Side-chain swaps in a minibinder against a putative HAD hydrolase

The target was a putative hydrolase of the HAD superfamily from Alphaproteobacteria.

Target sequence: MVAQHFEHIDTWVFDLDNTLYHPSADLFGLMDPKFAAYVMRVTGFDAARAAQLAIDYWHSHGSTMAGLMEEHNVDPHHFLAEVHDIDISHLTTDPALAEAIGTLPGRKIVYTNGSNHHAARVLNARGLTHAFDAVFGIEEAALTPKPHAQSFATVFGRAGVTPTTAAMFEDEARNLVVPHDLGMRTVHVHETPLDAAHVHHGTDNLTAFLSQVLR

Starting binder sequence: VSEETRAALRRLSERDPRLARMFEGFGLDSDELSDAERARRARVFSSMLPVLARAMGLPDETAAEIERALA

Structure prediction before any mutation:
Amino acid sequence: MVAQHFEHIDTWVFDLDNTLYHPSADLFGLMDPKFAAYVMRVTGFDAARAAQLAIDYWHSHGSTMAGLMEEHNVDPHHFLAEVHDIDISHLTTDPALAEAIGTLPGRKIVYTNGSNHHAARVLNARGLTHAFDAVFGIEEAALTPKPHAQSFATVFGRAGVTPTTAAMFEDEARNLVVPHDLGMRTVHVHETPLDAAHVHHGTDNLTAFLSQVLR
Amino acid sequence: VSEETRAALRRLSERDPRLARMFEGFGLDSDELSDAERARRARVFSSMLPVLARAMGLPDETAAEIERALA
């Protein structure tokens, strides 16, 4: 029954963090302290206040980086290089996921608010690099993060994505609003998928979901 | 692109920095894109414009101006 909703899909758009690896890998547990440390250096705040500001910017500007750029004139390339400099050696390859994505008909792309370098590292560690036709990091989004509509416009325009024949896979439900409104098939990849109009499908197991799509 | 299109995109970019970043990201005036690729990107953007204008809170007049510039 799931498969019939995807028969028209020729482009498959995947978020990276917490979507192409399970949240239990906890890369944000490694990155969040670096976000906070960066904010501490820029603002002079103590750790608790800096961590809260990073969260506040994620809510108000779409990402910590976007807030730092706008409010503190931070060099985004310096920020990205530092906060993504984390040990990901605990990530392991996922041949079943690689096969499922590789079998999907049409184009498979990664669309992340992270840097291209971070995406390349994570994809390599997961054995997923060759399953994807292209990777669109924050650099390709003109440094504008999801969920801003202009981020999707820039990336989909650059990539040639026709939303009405595309599917979007995201762990962050707010990033599915614009895709839904554009006519994409939307999938919330999350332990507790959101029940909302802008979420067509939910799954806590991406590989299993893709197996159902492929039936 | 025509001189009229470039002038229109410049005016729109000055009005709204979010538009400036989007148009730069599209590379519509870049010498690195073929005419075919540029047209493809413009068509994709135009197809999304009604949704984008609502999400970005663009005035109807601004959305119409973008549509005309990319036509």

All structures and outcomes described here were predicted by computation, and none was tested experimentally.

1. With the swap V44F, the starting binder was predicted to bind the target far less strongly. Val44, in binder helix 3, had rested against the target's Gly157 and Gly160, whereas the variant could not be placed reliably. Glycines leave the target's backbone exposed, and a rigid aromatic ring may have been hard to fit so close to it.

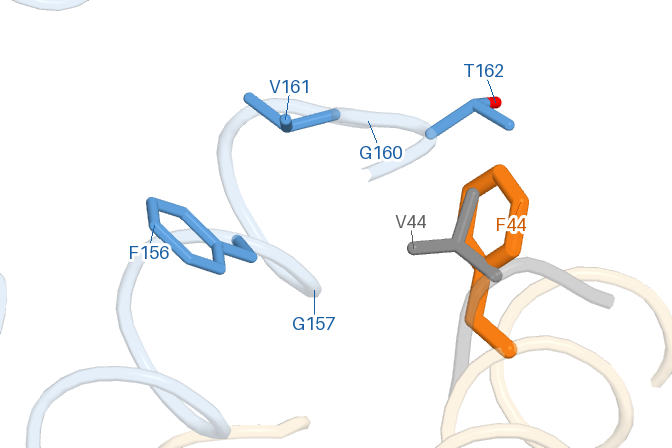
The V44F swap near target Gly157, Gly160 and Thr162, with the old side chain in gray, the new one in orange and target residues in blue. Only one of the repeated predictions is pictured each time, with dashes for its possible hydrogen bonds; a bond that most other predictions lack is treated as absent in the text.

2. Next to the working design, still the starting sequence, the V51Y variant was modelled as binding far worse. Val51 in binder helix 3 had lain against target Asp181 and Leu182. Tyr51 instead met target Gln150, with the binder in a different pose, which suggested that the original site could not accommodate the larger ring.

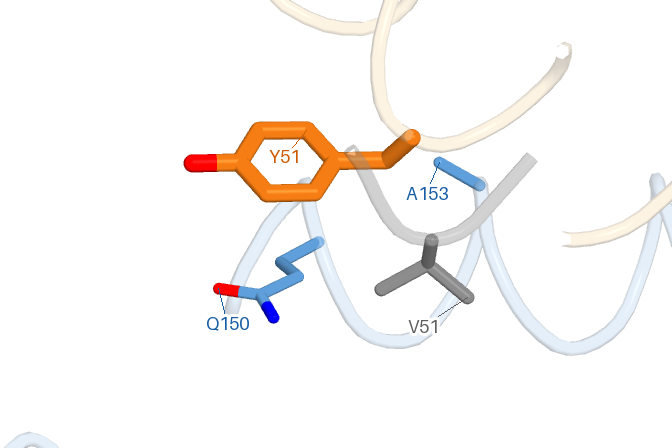
The V51Y swap with target Gln150 and Ala153, the old binder overlaid on the new pose.

3. The M56S form performed far worse than the working design in the predictions. Met56 of binder helix 3 had packed against target Gln150, but Ser56 only grazed target Ala149. Binder Arg18 and Met22 also lost Gln150, and binder Arg41 came away from target Gly157, although binder Leu52 gained target Leu182. Serine was probably too short to support this edge of the interface.

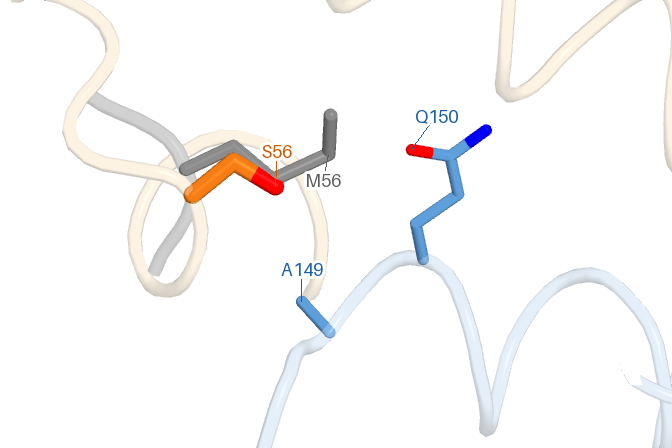
The M56S swap beside target Ala149 and Gln150.

4. When edited by R40E, the binder was expected to bind more strongly, and this variant became the working design. Arg40 in binder helix 3 had hydrogen-bonded to the backbone of target Arg158, while Glu40 made no lasting contact. Elsewhere, however, binder Glu24 gained a salt bridge to Arg158, binder Gly25 bonded to it backbone to backbone, and binder Val44 reached target Thr162. Binder Arg41 stopped packing against target Gly157 and Arg158, ending a close approach of like charges. Less positive charge near Arg158 plausibly allowed this rearrangement.

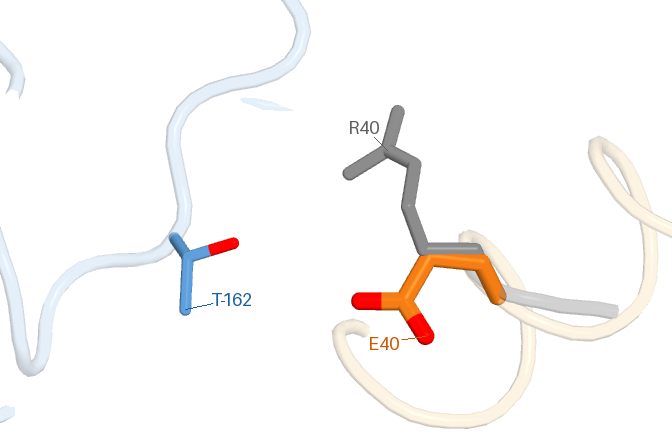
The R40E swap with target Thr162, the old binder overlaid on the new pose.

5. Compared with the working design, the T5I variant was predicted to bind far worse. Neither threonine nor isoleucine at this position in binder helix 1 touched the target consistently. Even so, binder Glu24 lost its salt bridge, and binder Arg21 and Met22 parted from target Ala142 and Gln150, respectively, while binder Met48 gained target Phe156 and binder Leu52 gained target Leu182. The contacts did not explain how the swap produced these changes.

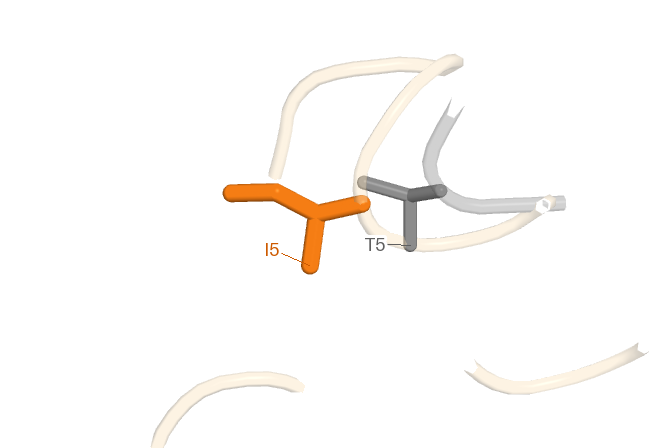
The T5I swap, with the old binder overlaid on the new pose and no target residue near enough to draw.

6. The form carrying both R18N and R41Q performed better than the working design in the model, and both swaps were carried forward. In binder helix 2, Asn18 lay against target Gln150 as Arg18 had, and in helix 3, Gln41 preserved the hydrogen bond from Arg41 to the backbone of target Gly157. Binder Val44 no longer packed against target Thr162. The contacts offered no clear cause. Shedding positive charge may have helped, but neither swap could be credited alone.

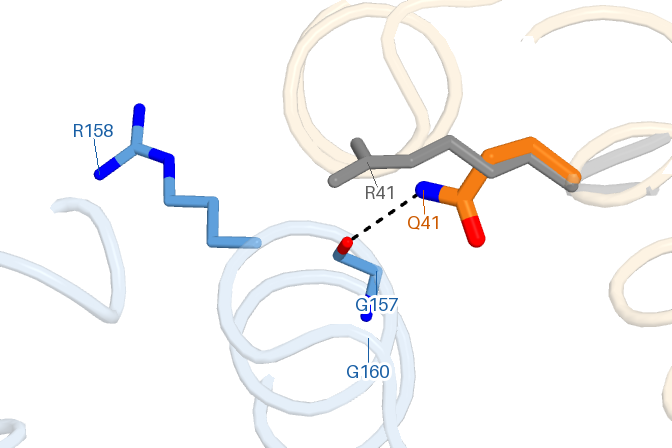
The R41Q swap near target Gly157, Arg158 and Gly160.

7. With N18D, the binder was computed to bind about as strongly as before, and the working design kept Asn18. Binder Asp18 stayed against target Gln150 and added a hydrogen bond to it. Such a bond may bring little net benefit, since both polar groups must give up bonds to water to form it.

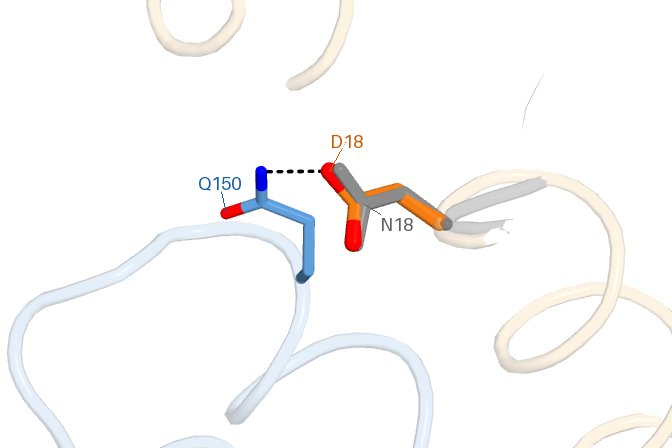
The N18D swap beside target Gln150.

8. Next to the working design, the variant combining N18R and M48L was predicted to bind far worse. Binder Asn18 had contacted target Gln150, and Met48, in binder helix 3, had nestled among target Ala153, Pro163 and Leu182. No dependable bound arrangement emerged for the variant. Disturbed hydrophobic packing was a plausible cause, though this comparison alone could not separate the swaps.

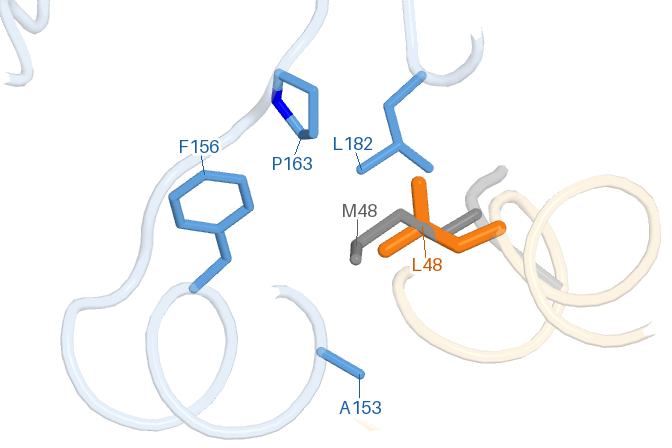
The M48L swap among target Ala153, Phe156, Pro163 and Leu182.

9. The form with N18R and V44R performed on a par with the working design in the predictions and was not adopted. Binder Arg18 maintained the contact with target Gln150. Binder Val44 had only brushed target Val161, Thr162 and Pro163, whereas Arg44 lay against target Gly160 and hydrogen-bonded to Thr162 and the backbone of Val161. Binder Met48 lost target Ala153, perhaps offsetting these gains. Position 44 could thus hold a large residue in this setting, possibly because arginine, unlike phenylalanine, is flexible and can bond to polar groups.

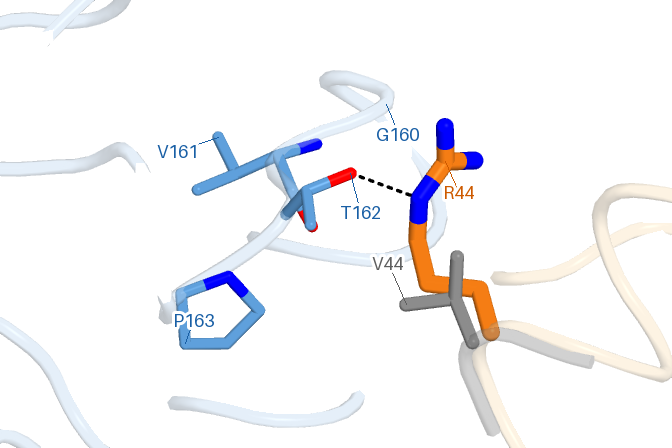
The V44R swap alongside target Gly160, Val161, Thr162 and Pro163.

10. When edited by E24D and V51W together, the binder was expected to bind far less strongly. Glu24 in binder helix 2 had paired with target Arg158, and binder Val51 had sat against target Asp181 and Leu182. The variant's position on the target was left uncertain. The shorter aspartate might have missed Arg158, and tryptophan might have been too bulky, as tyrosine had seemed to be, but their shares of the loss were unresolved.

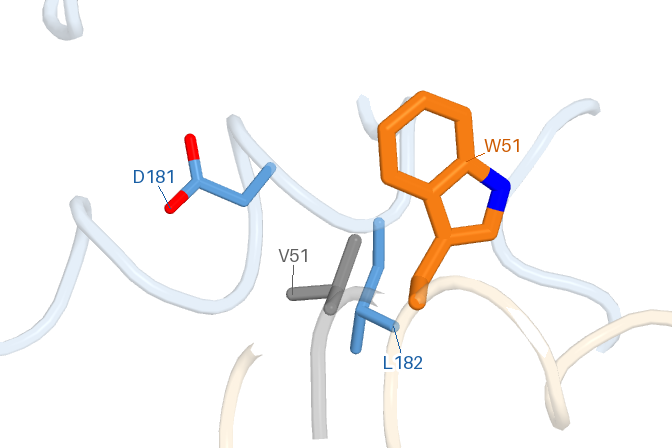
The V51W swap beside target Asp181 and Leu182.

11. Relative to the working design, the G25P variant was modelled as binding far worse. Gly25 in binder helix 2 had formed a main-chain hydrogen bond with the backbone of target Arg158, and Pro25 instead pressed against target Thr154 and Gly157. Binder Asn18 and Met22 lost target Gln150, binder Arg21 traded target Ala142 for a backbone hydrogen bond to Gln150, and binder Met48 gained target Phe156. Proline adds a ring and lacks an amide hydrogen, so it probably disrupted the close fit of the backbones.

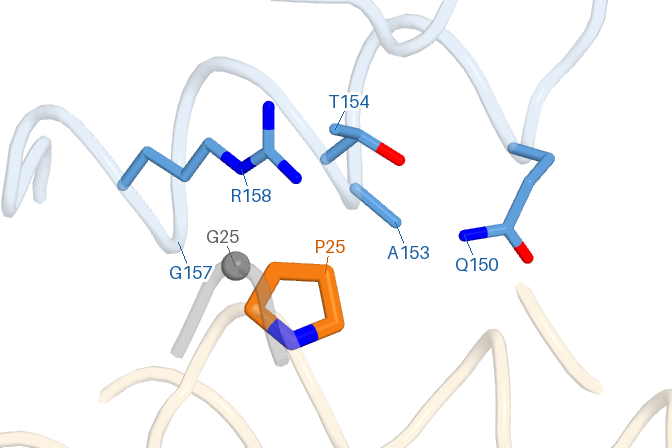
The G25P swap near target Thr154, Gly157 and Arg158.

12. In the model, the G25R form performed far worse than the working design. Binder Gly25 had supplied the backbone bond to target Arg158, and with arginine there, no convincing complex was found. Together with the proline result, this suggested that the chains approached too closely here to admit a sizeable side chain. A positive charge near Arg158 may have added to the penalty.

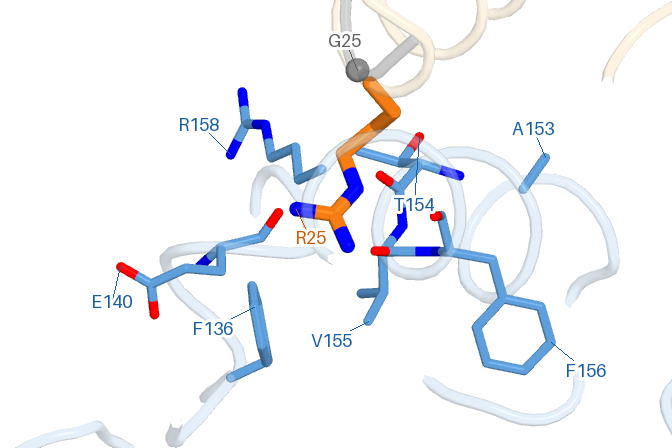
The G25R swap near target Glu140, Thr154 and Arg158, the variant overlaid on the earlier design's pose.

13. With E24K, the binder was predicted to bind far less strongly. The salt bridge from binder Glu24 to target Arg158 gave way to a glancing contact by Lys24, and binder Met48 lost target Ala153. The charge reversal most likely turned an attraction into a repulsion, consistent with the earlier gains that had accompanied removal of positive charge near Arg158.

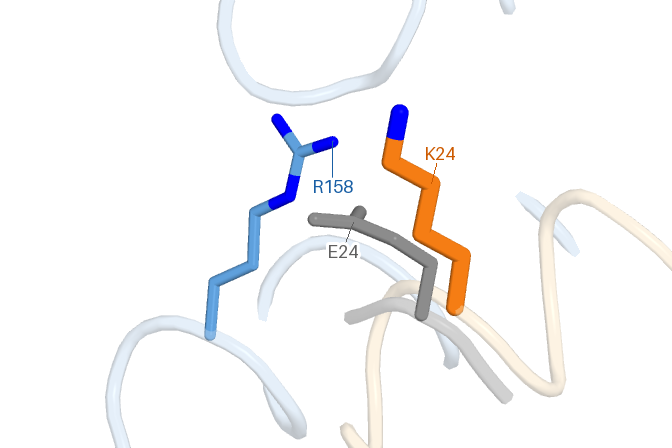
The E24K swap beside target Arg158.

14. Next to the working design, the variant with M48L alone was computed to bind far worse. Binder Met48 had spanned target Ala153, Pro163 and Leu182, but the leucine variant yielded no trustworthy pose. This swap was therefore sufficient to account for a loss like that of variant 8. Since both residues are hydrophobic, shape was the likely cause, as branched leucine lacks the reach and flexibility of methionine.

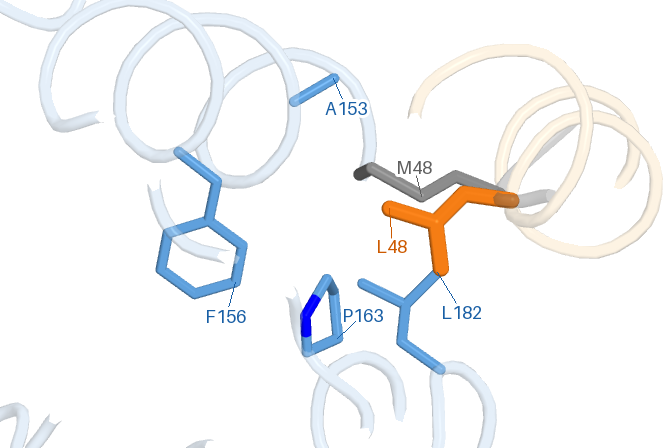
The M48L swap among target Ala153, Phe156, Pro163 and Leu182, the variant overlaid on the earlier design's pose.

15. Against the target, the L52K form was predicted to perform far worse than the working design. Leu52 of binder helix 3 had covered target Ala149 and Ala153, and the lysine variant could not be positioned with confidence. Alanine methyl groups offer no partner for a charge, so burying lysine against them was probably costly.

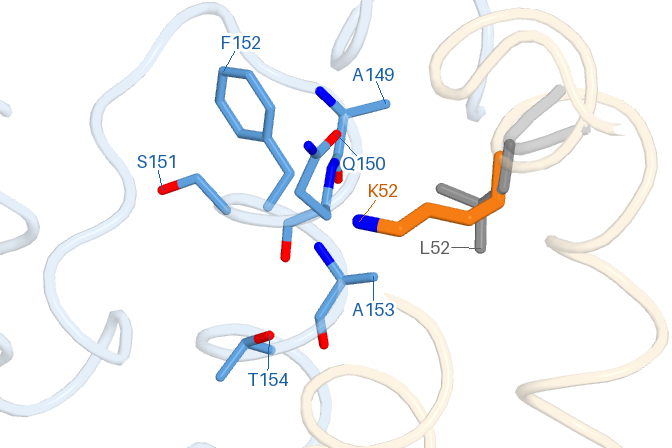
The L52K swap near target Ala149, Gln150 and Ala153, the variant overlaid on the earlier design's pose.

16. When edited by R21P, the binder was expected to bind more strongly, and the swap was retained. Pro21 in binder helix 2 lay against target Ala142 just as Arg21 had, while binder Asn18 lost its contact with target Gln150. These contacts did not account for the gain. Proline may have fixed the local backbone in a suitable shape, or the removal of another positive charge may have helped.

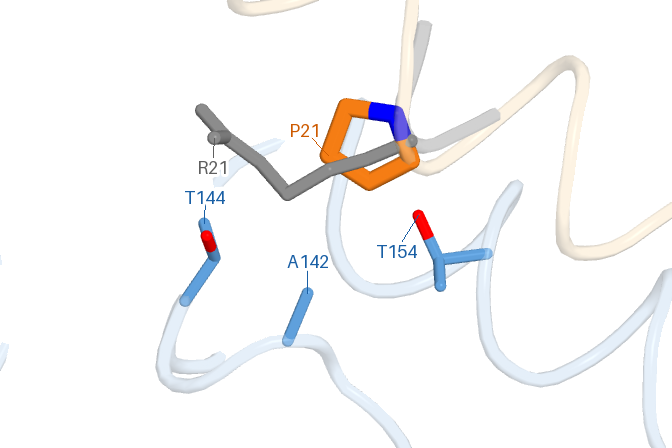
The R21P swap near target Ala142, Thr144 and Thr154.

The best design overall was variant 16, which combined R18N, R21P, R40E and R41Q. It was predicted to bind far better than the starting binder, and its interface was modelled with confidence.

Final binder sequence: VSEETRAALRRLSERDPNLAPMFEGFGLDSDELSDAERAEQARVFSSMLPVLARAMGLPDETAAEIERALA

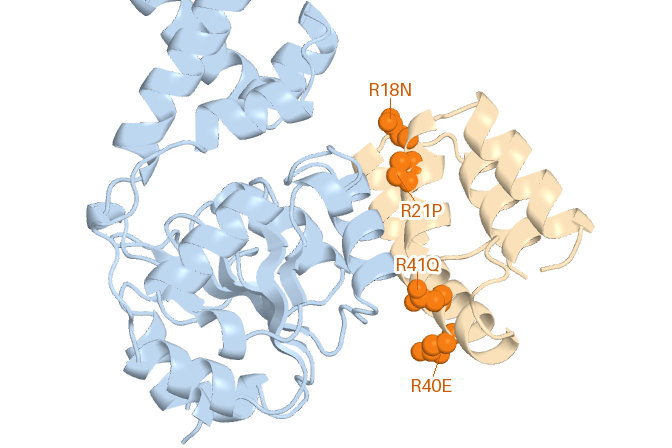
The whole final complex, with the target in pale blue, the binder in pale orange and the side chains that differ from the start as orange spheres.

Taken together, the predictions favored closely fitted hydrophobic side chains on binder helix 3. These were a flexible Met48 against target Ala153, Pro163 and Leu182, a compact Val51 against target Asp181 and Leu182, a nonpolar Leu52 over target Ala149 and Ala153, and a long Met56 reaching target Gln150. In the final model, binder Met22 also met target Gln150 and Ala153, binder Phe26 covered target Ala153 and Gly157, and binder Arg54 formed a salt bridge with target Asp181, although these binder positions were never varied.

Around target Gly157 and Arg158, the predictions favored backbone hydrogen bonds, supplied by binder Gln41 and Gly25, and less positive charge on the binder. Glutamate was preferred to arginine at binder position 40 and to lysine at 24, even though the Glu24 salt bridge was not among the final model's main contacts. Proline was preferred to arginine at binder position 21, and position 18 accepted asparagine or aspartate. The binder changes to avoid, according to the predictions, were aromatic rings at 44 or 51, leucine at 48, lysine at 24 or 52, serine at 56, proline or arginine in place of Gly25 and, for reasons the contacts left unexplained, isoleucine at 5.